Student: The target is alkaline phosphatase from Durocryptodira, and the binder is an 83-residue minibinder.

Target sequence: MSFFCCCHCLSATPGEREALTAHYPKRPCRDIGSDVFSKEGTLTMKLVNVLKIDTPFSDIAETFNKQHGDHWAMKEAIQRLKEVSGCAPTNSLAACIENIKQEHGACNVQVHMEGYRFSLVAEEKEVPEKLEQAQRQVGELNHATKCVIATEMKFQEMVRSVLQRQSQLEETVKAENPEYLDQVRLEVNLRENFQKVSLAKDLSKQYGEDASRVLKEMAQLAGLTL

Starting binder: GVDLDNMSPEELMREAERQLREHGDDAGNMSEDEIREIMKDPDSPENQLLFYMWLIKKYGFDMEKFEIFQDESPEELHEMFVN

The two are predicted to dock like this:
Amino acid sequence: MSFFCCCHCLSATPGEREALTAHYPKRPCRDIGSDVFSKEGTLTMKLVNVLKIDTPFSDIAETFNKQHGDHWAMKEAIQRLKEVSGCAPTNSLAACIENIKQEHGACNVQVHMEGYRFSLVAEEKEVPEKLEQAQRQVGELNHATKCVIATEMKFQEMVRSVLQRQSQLEETVKAENPEYLDQVRLEVNLRENFQKVSLAKDLSKQYGEDASRVLKEMAQLAGLTL
Amino acid sequence: GVDLDNMSPEELMREAERQLREHGDDAGNMSEDEIREIMKDPDSPENQLLFYMWLIKKYGFDMEKFEIFQDESPEELHEMFVN
Repeated sequence: MSFFCCCHCLSATPGEREALTAHYPKRPCRDIGSDVFSKEGTLTMKLVNVLKIDTPFSDIAETFNKQHGDHWAMKEAIQRLKEVSGCAPTNSLAACIENIKQEHGACNVQVHMEGYRFSLVAEEKEVPEKLEQAQRQVGELNHATKCVIATEMKFQEMVRSVLQRQSQLEETVKAENPEYLDQVRLEVNLRENFQKVSLAKDLSKQYGEDASRVLKEMAQLAGLTL
Repeated sequence: GVDLDNMSPEELMREAERQLREHGDDAGNMSEDEIREIMKDPDSPENQLLFYMWLIKKYGFDMEKFEIFQDESPEELHEMFVN
């Protein structure tokens, strides 16, 4: 599959953000990719000047940006847990939890998992500040992981809804904008919005898969199989 | 039974599924603003039932998804899906 315009178009923005697709070798920077990976990780949509269309696309962008933030919160909680446990960034969560258990052996630290809620529990009533911090980071990790999954459900439903109506939306833009030059510009804007939605859809699924891997790893640490 | 006050979250979720099956498309039709209003009292079993019905209808929140979120409080779920 070739992306026809990518190689000969000047980037409208400095599409330097390739973090979410960095595994794809040698792929050129694209204007659509730049918009998805803006400096703040903010997805934005083009206006087509039909409120019934602009509102759902704005809601999709806002919901994706929330999931992106939830995913970053998940990664930040993992990083802070590694820092508290004295782990290198490349160490696994299991290695970091084992370090915590060894450092605080008198507390009998365990990963507890009830259904899909996980936490770090200790049998002592008074815990060292470092262990308390680790418990907070595991709690934040659990919360962020659940938020990624919940926001994915919202986002995917919104995406499904607009993709199901794509032809209808295209005809509505034509019907509401009879001036030829406006019609052409707004049709291009709508097409760009759908391309952004398609890219964001794939990223959203990757975020959900990351959250699922966290759940599985924590379940294994708790002695469970998911 | 039909006594919502004694239902576990799982029983409330199954009751929500039953209500949607028995009462058709009009059941669970609430806006986000209506959900925010009823969830000002999140300990009400009736409000929790309405919230589960809304989640099922709006987002396809089935028993598999419920299992993922079953230990989250109604307030936590409301925050995740509405706010």

Where does the binder sit?

Tutor: Against a helical stretch of the target from N142 to R160, and the neighbouring segment from E114 to R117. Residues we discuss above 100 are the target's; the rest are the binder's. All structures and outcomes here are computed predictions, not experimental measurements.

Student: Binder I68, in helix 4, rests against target Y116 and K146, with a backbone hydrogen bond to K146. Tell me if I68L compromises binding.

Tutor: Yes, predicted binding is compromised, so isoleucine stays. Leucine keeps Y116 and reaches I149, but loses both interactions with K146. Binder F61 also parts from M153, and M80 from K146. The two side chains are equal in size but branch differently, so shape probably matters here.

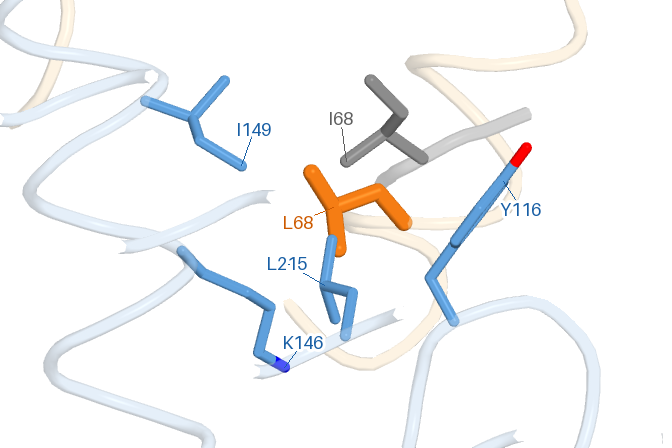
I68L is shown near target Y116, K146, I149 and L215, with the old side chain gray, the new one orange and target residues blue. Only one of the repeated predictions is pictured each time, with dashes for its possible hydrogen bonds; the text follows the consensus of the predictions, so the two can differ.

Student: Beside I68, binder F69 lies against target K146, I149 and A150. Does changing both, as I68M and F69M, reduce the binder's hold?

Tutor: Yes, the predicted hold is greatly reduced, and the mutant is dropped. It has no reliable placement on the target. Flexible methionines may fill this surface less well than a branched side chain and a rigid ring, though neither change can be blamed alone.

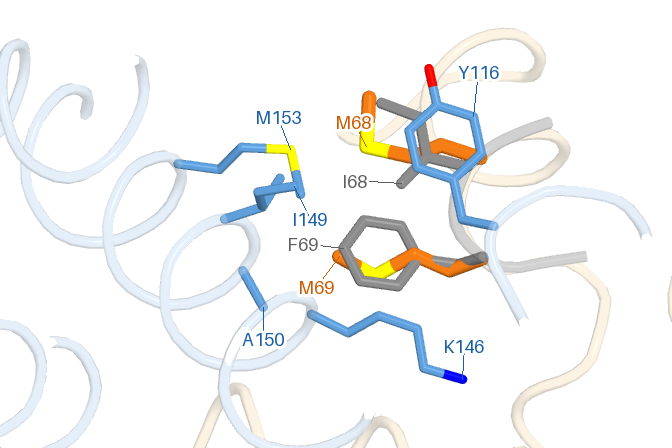
I68M and F69M are shown with target Y116, K146, I149, A150 and M153.

Student: Compared with the best design so far, does F61L improve binding?

Tutor: F61, in a binder loop, touches target M153. With leucine, predicted binding is on a par, so the starting design stands. L61 still meets M153, suggesting that a smaller hydrophobic group can serve. Elsewhere, E67 settles against Y116 and I68 against I149, while M80 loses C147.

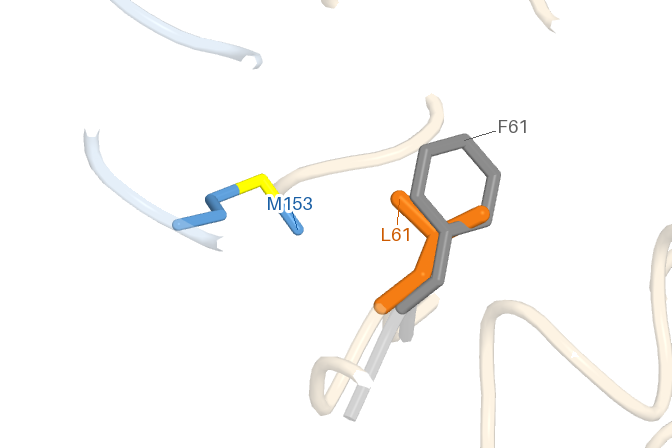
F61L is shown beside target M153.

Student: Binder E76, in helix 5, forms a salt bridge with target R117. Tell me if E76Q compromises binding.

Tutor: It does in the prediction, so glutamate stays. Q76 has no lasting target contact. D71 picks up salt bridges to R117 and K146, but I68 and M80 both lose K146. Glutamine is about glutamate's size without its charge, so the charge likely helps seat the binder.

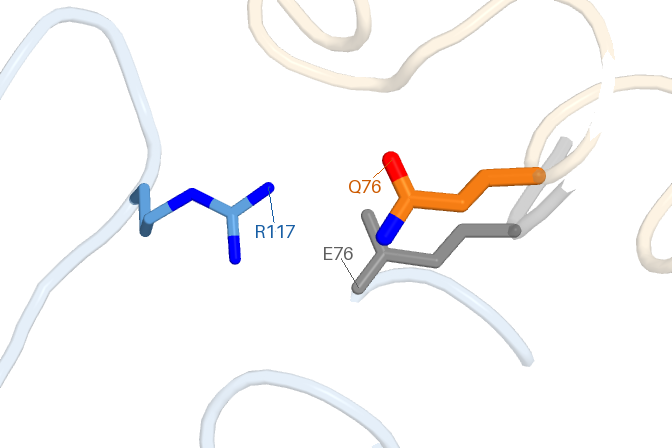
E76Q is shown beside target R117.

Student: Do S44D and E72D together loosen the binder's hold?

Tutor: Both sit in binder loops: S44 has no steady partner on the target, while E72 makes salt bridges to R117 and K146. The modelled hold is about the same, and neither change is kept. D44 gains no contact. D72 keeps both bridges and leans on K146, while I68 stops packing there and E67 meets Y116. The preserved negative charge may explain the tolerance in this pairing.

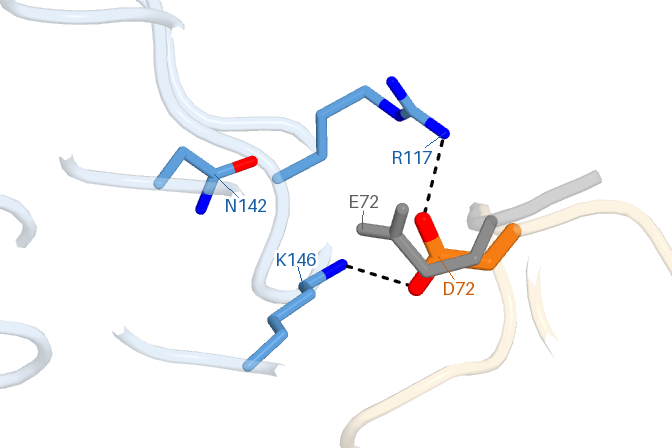
E72D is shown with target R117, N142 and K146.

Student: Back at binder I68, against target Y116 and K146, does I68F improve on the best design so far?

Tutor: No, predicted binding declines, so I68 remains. Phenylalanine keeps the old contacts and adds I149 and L215, and E72 now presses against K146. Those contacts don't explain the decline. The ring may be an awkward fit; touching more residues needn't mean fitting better.

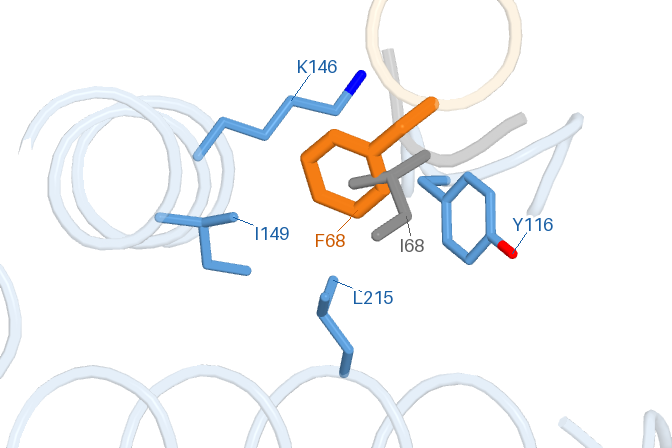
I68F is shown with target Y116, K146, I149 and L215.

Student: Binder F81, in helix 5, covers target A150 and M153 and has a backbone hydrogen bond to K154. Tell me if F81P compromises binding.

Tutor: Yes, predicted binding is severely compromised, and the change is discarded. No dependable bound arrangement emerges. Proline removes the aromatic ring and lacks the backbone NH that helices use, so it may upset both packing and local shape.

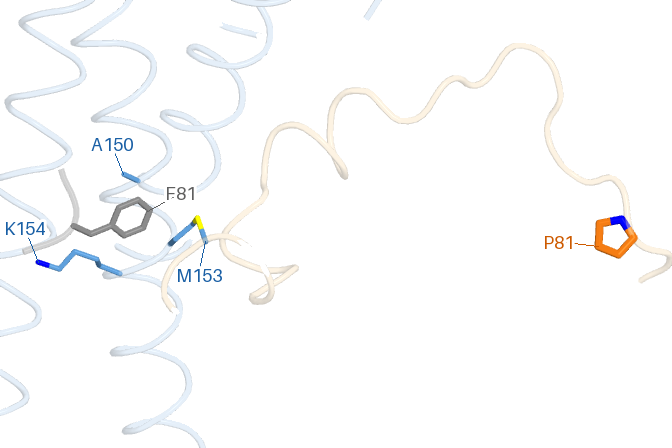
F81P is laid onto the earlier design's pose, with target A150, M153 and K154.

Student: At that same position over A150 and M153, does F81D reduce the hold?

Tutor: Yes, the expected hold is far weaker, so F81 stays. Again the binder cannot be placed with confidence. Aspartate would put a charge against a nonpolar patch, where shedding water is costly. Both replacements remove a large hydrophobic side chain, which is probably what this patch needs.

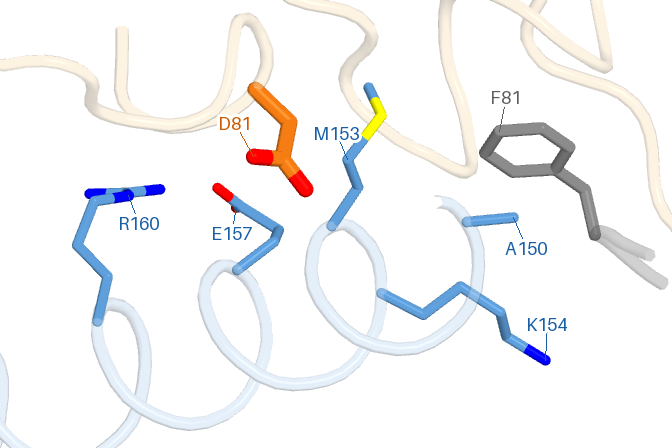
F81D is laid onto the earlier design's pose, with target A150, M153, K154, E157 and R160.

Student: Binder E67, in helix 4, only grazes target Y116. Does E67Y bind better than the best design so far?

Tutor: No, computed binding declines, and tyrosine is not kept. It does rest against Y116, but I68 stops packing against K146, and target R117 loses its backbone hydrogen bond with D71 and its salt bridge with E72. Accommodating the ring may displace these neighbours.

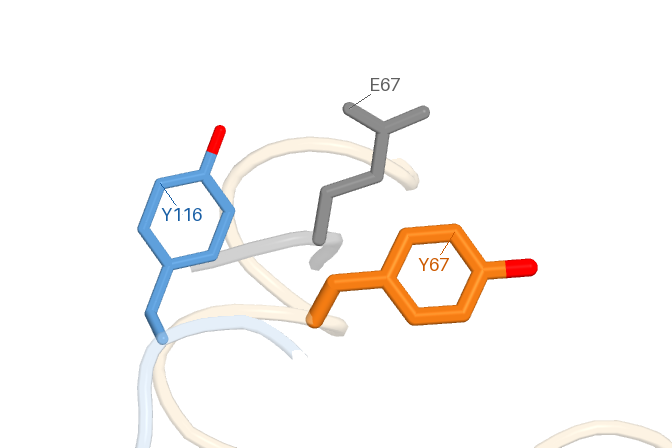
E67Y is shown beside target Y116.

Student: Tell me if K65Q compromises binding.

Tutor: K65, in binder helix 4, lies along target M153. Replacing it does compromise predicted binding, so lysine stays. Glutamine still touches M153, while K146 trades its packing with I68 for packing with E72. The contacts offer no clear cause, though lysine's longer hydrocarbon stem may suit methionine better.

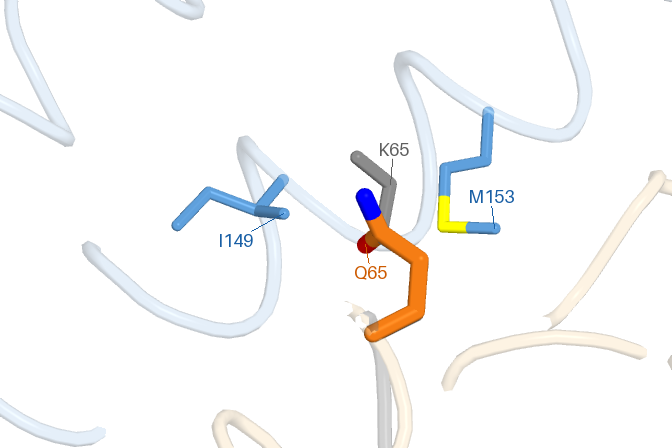
K65Q is shown with target I149 and M153.

Student: Binder G60, in a loop, and E79, in helix 5, make no consistent target contact. Do G60K and E79D together reduce the hold?

Tutor: No, the predicted hold becomes firmer, and this mutant is now the best design so far. K60 forms a salt bridge with target E157, though it also approaches the positive R160. D79 has no steady contact at this stage. The bridge is a plausible reason, but the changes come together, so neither earns the credit alone.

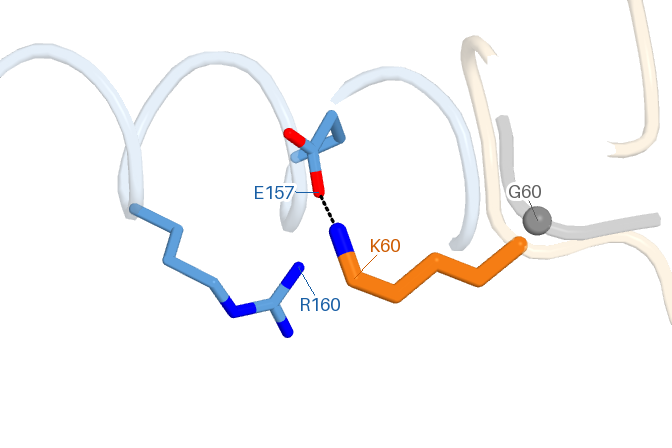
G60K is shown with target E157 and R160.

Student: In that design, binder E67 rests against target Y116. Does adding E67L improve binding?

Tutor: Yes, modelled binding improves, and L67 is carried forward. Leucine only brushes Y116, while E72 gains a hydrogen bond to target N142. K60 now touches E157 without the salt bridge, and the backbone hydrogen bonds from I68 to K146 and D71 to R117 disappear. This mixed picture doesn't explain the gain. Perhaps leucine, which favors helices, steadies helix 4 without tyrosine's bulk.

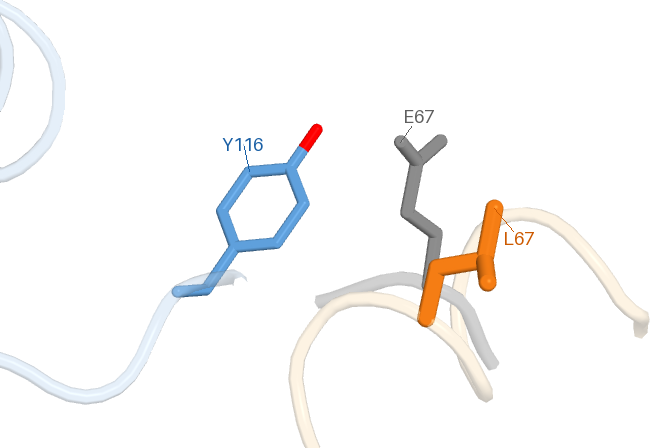
E67L is shown beside target Y116.

Student: Binder M13, in helix 1, has no regular contact with the target. Tell me if M13F compromises binding.

Tutor: Yes, binding is predicted to suffer, so methionine stays. F13 doesn't engage the target either. Yet K146 packs with E72 instead of I68, and D71 moves away from target E114. The effect is presumably indirect, perhaps through the ring altering the binder's own packing.

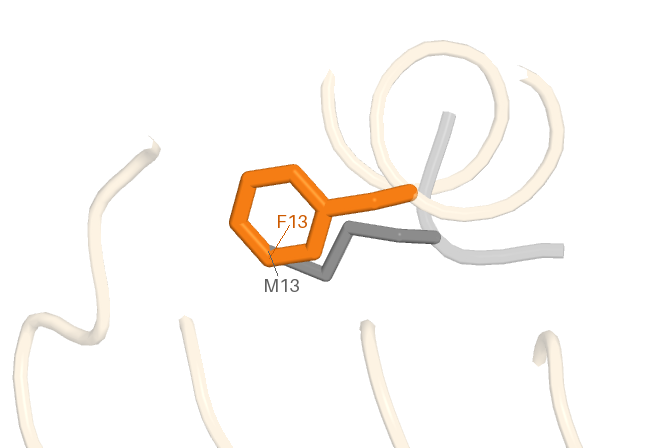
M13F is shown with no target residue close enough to draw.

Student: Do W54F and E72D together weaken the hold?

Tutor: W54, in binder helix 3, has no stable target contact; E72 now bonds to N142 as well as bridging R117 and K146. The predicted hold is reduced, so both changes are dropped. F54 finds no target partner. D72 keeps the bridges and leans on K146, but loses N142. Target M153 exchanges F61 for F69, I68 leaves K146, and D71 regains its backbone bond to R117. Either change could be responsible.

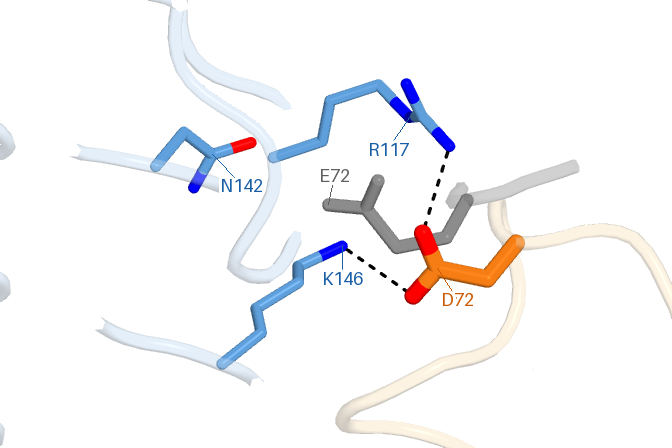
E72D, from the mutant with W54F, is shown with target R117, N142 and K146.

Student: Starting from those same contacts, does E72D alone improve on the best design so far?

Tutor: No, predicted binding declines, and E72 stays. Aspartate again keeps both bridges and rests against K146, but the N142 hydrogen bond goes, as does I68's packing against K146. Aspartate is one carbon shorter, so glutamate's reach may be useful here.

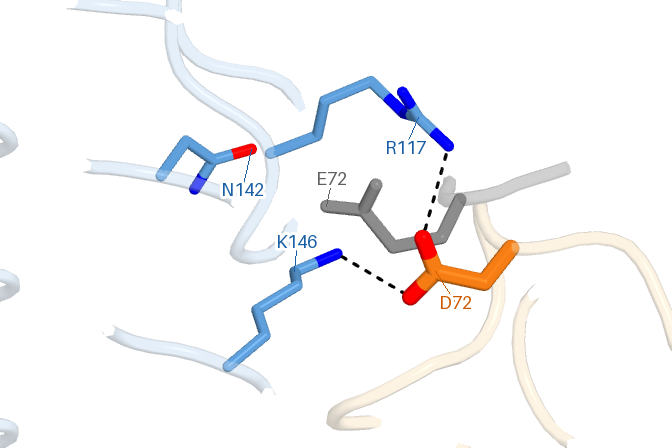
E72D alone is shown with target R117, N142 and K146.

Student: Binder S8 lies in a loop with no steady target partner, while E72 still engages R117, N142 and K146. Tell me if S8T with E72D compromises binding.

Tutor: No, predicted binding is essentially intact, though neither change is adopted. T8 gains no contact, and D72 keeps both bridges without N142. I68 swaps its packing against K146 for a backbone hydrogen bond, D71 regains its own to R117, and F69 reaches M153. These may compensate, but how distant S8T would contribute is unclear. The cost of shortening E72 seems to depend on context.

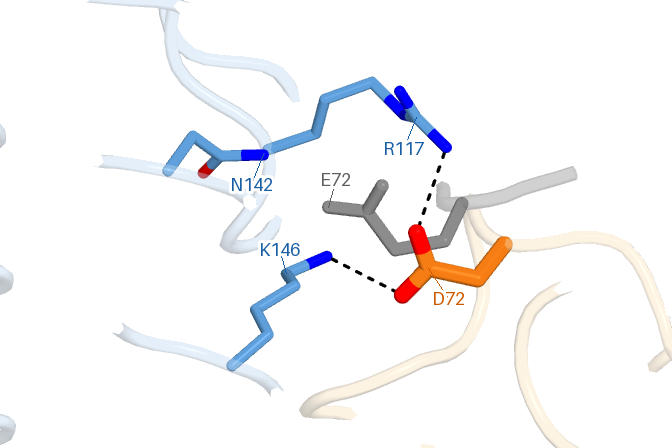
E72D, from the mutant with S8T, is shown with target R117, N142 and K146.

Student: Binder V82, in helix 5, just skims target K154. Does V82L reduce the hold?

Tutor: No, the computed hold becomes firmer, and the change is kept. L82 has no persistent target contact itself, but binder Y59 gains packing against M153, and E72 against R117. Leucine suits helices better than valine, so it may steady the segment carrying F81.

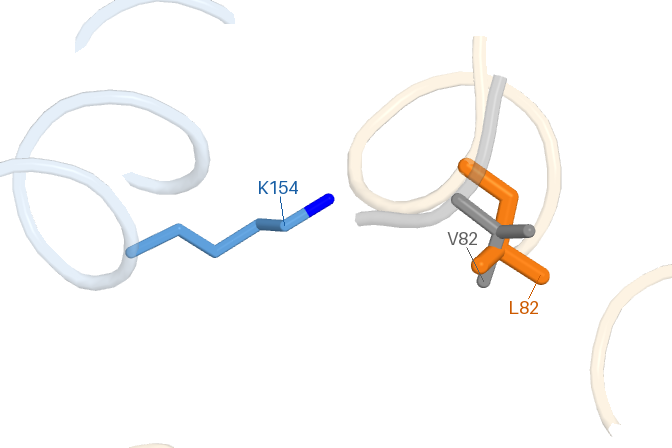
V82L is shown beside target K154.

Student: Which design is best overall?

Tutor: The one carrying G60K, E67L, E79D and V82L. It is predicted to bind far better than the start, with a confidently modelled interface.

Final binder: GVDLDNMSPEELMREAERQLREHGDDAGNMSEDEIREIMKDPDSPENQLLFYMWLIKKYKFDMEKFLIFQDESPEELHDMFLN

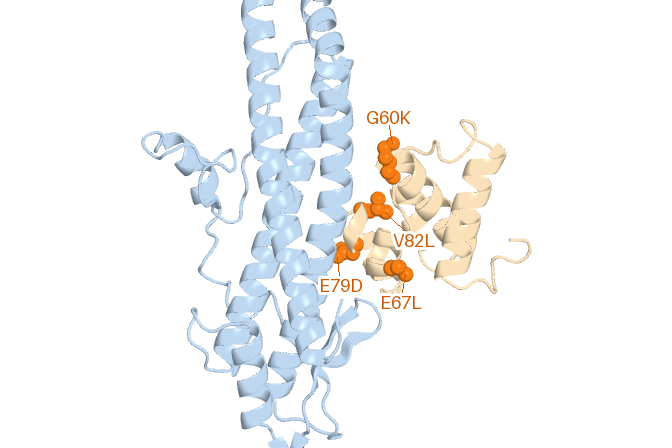
The whole final complex is shown with the target pale blue, the binder pale orange and side chains that differ from the start as orange spheres.

Student: What does this target want from a binder?

Tutor: The predictions favor a closely fitted hydrophobic centre: isoleucine at binder position 68 against target Y116, K146 and I149, and phenylalanine at 81 over A150 and M153. F69 and M80 extend that surface, though neither is changed alone. Y59 and F61 also meet M153, with leucine tolerated at 61, and lysine fares better than glutamine at 65.

Around the centre, they favor acidic side chains toward target R117 and K146, with glutamate the safer choice at 72 and 76. In the final model, K60 touches target E157, E32 forms a salt bridge with K154, and D79 hydrogen-bonds to H143, though their separate contributions are unknown. Leucines at 67 and 82 help despite little direct contact.

The predictions argue most strongly against proline or aspartate at 81 and paired methionines at 68 and 69. They also disfavor leucine or phenylalanine at 68, tyrosine at 67, glutamine at 76 and, even away from the interface, phenylalanine at 13.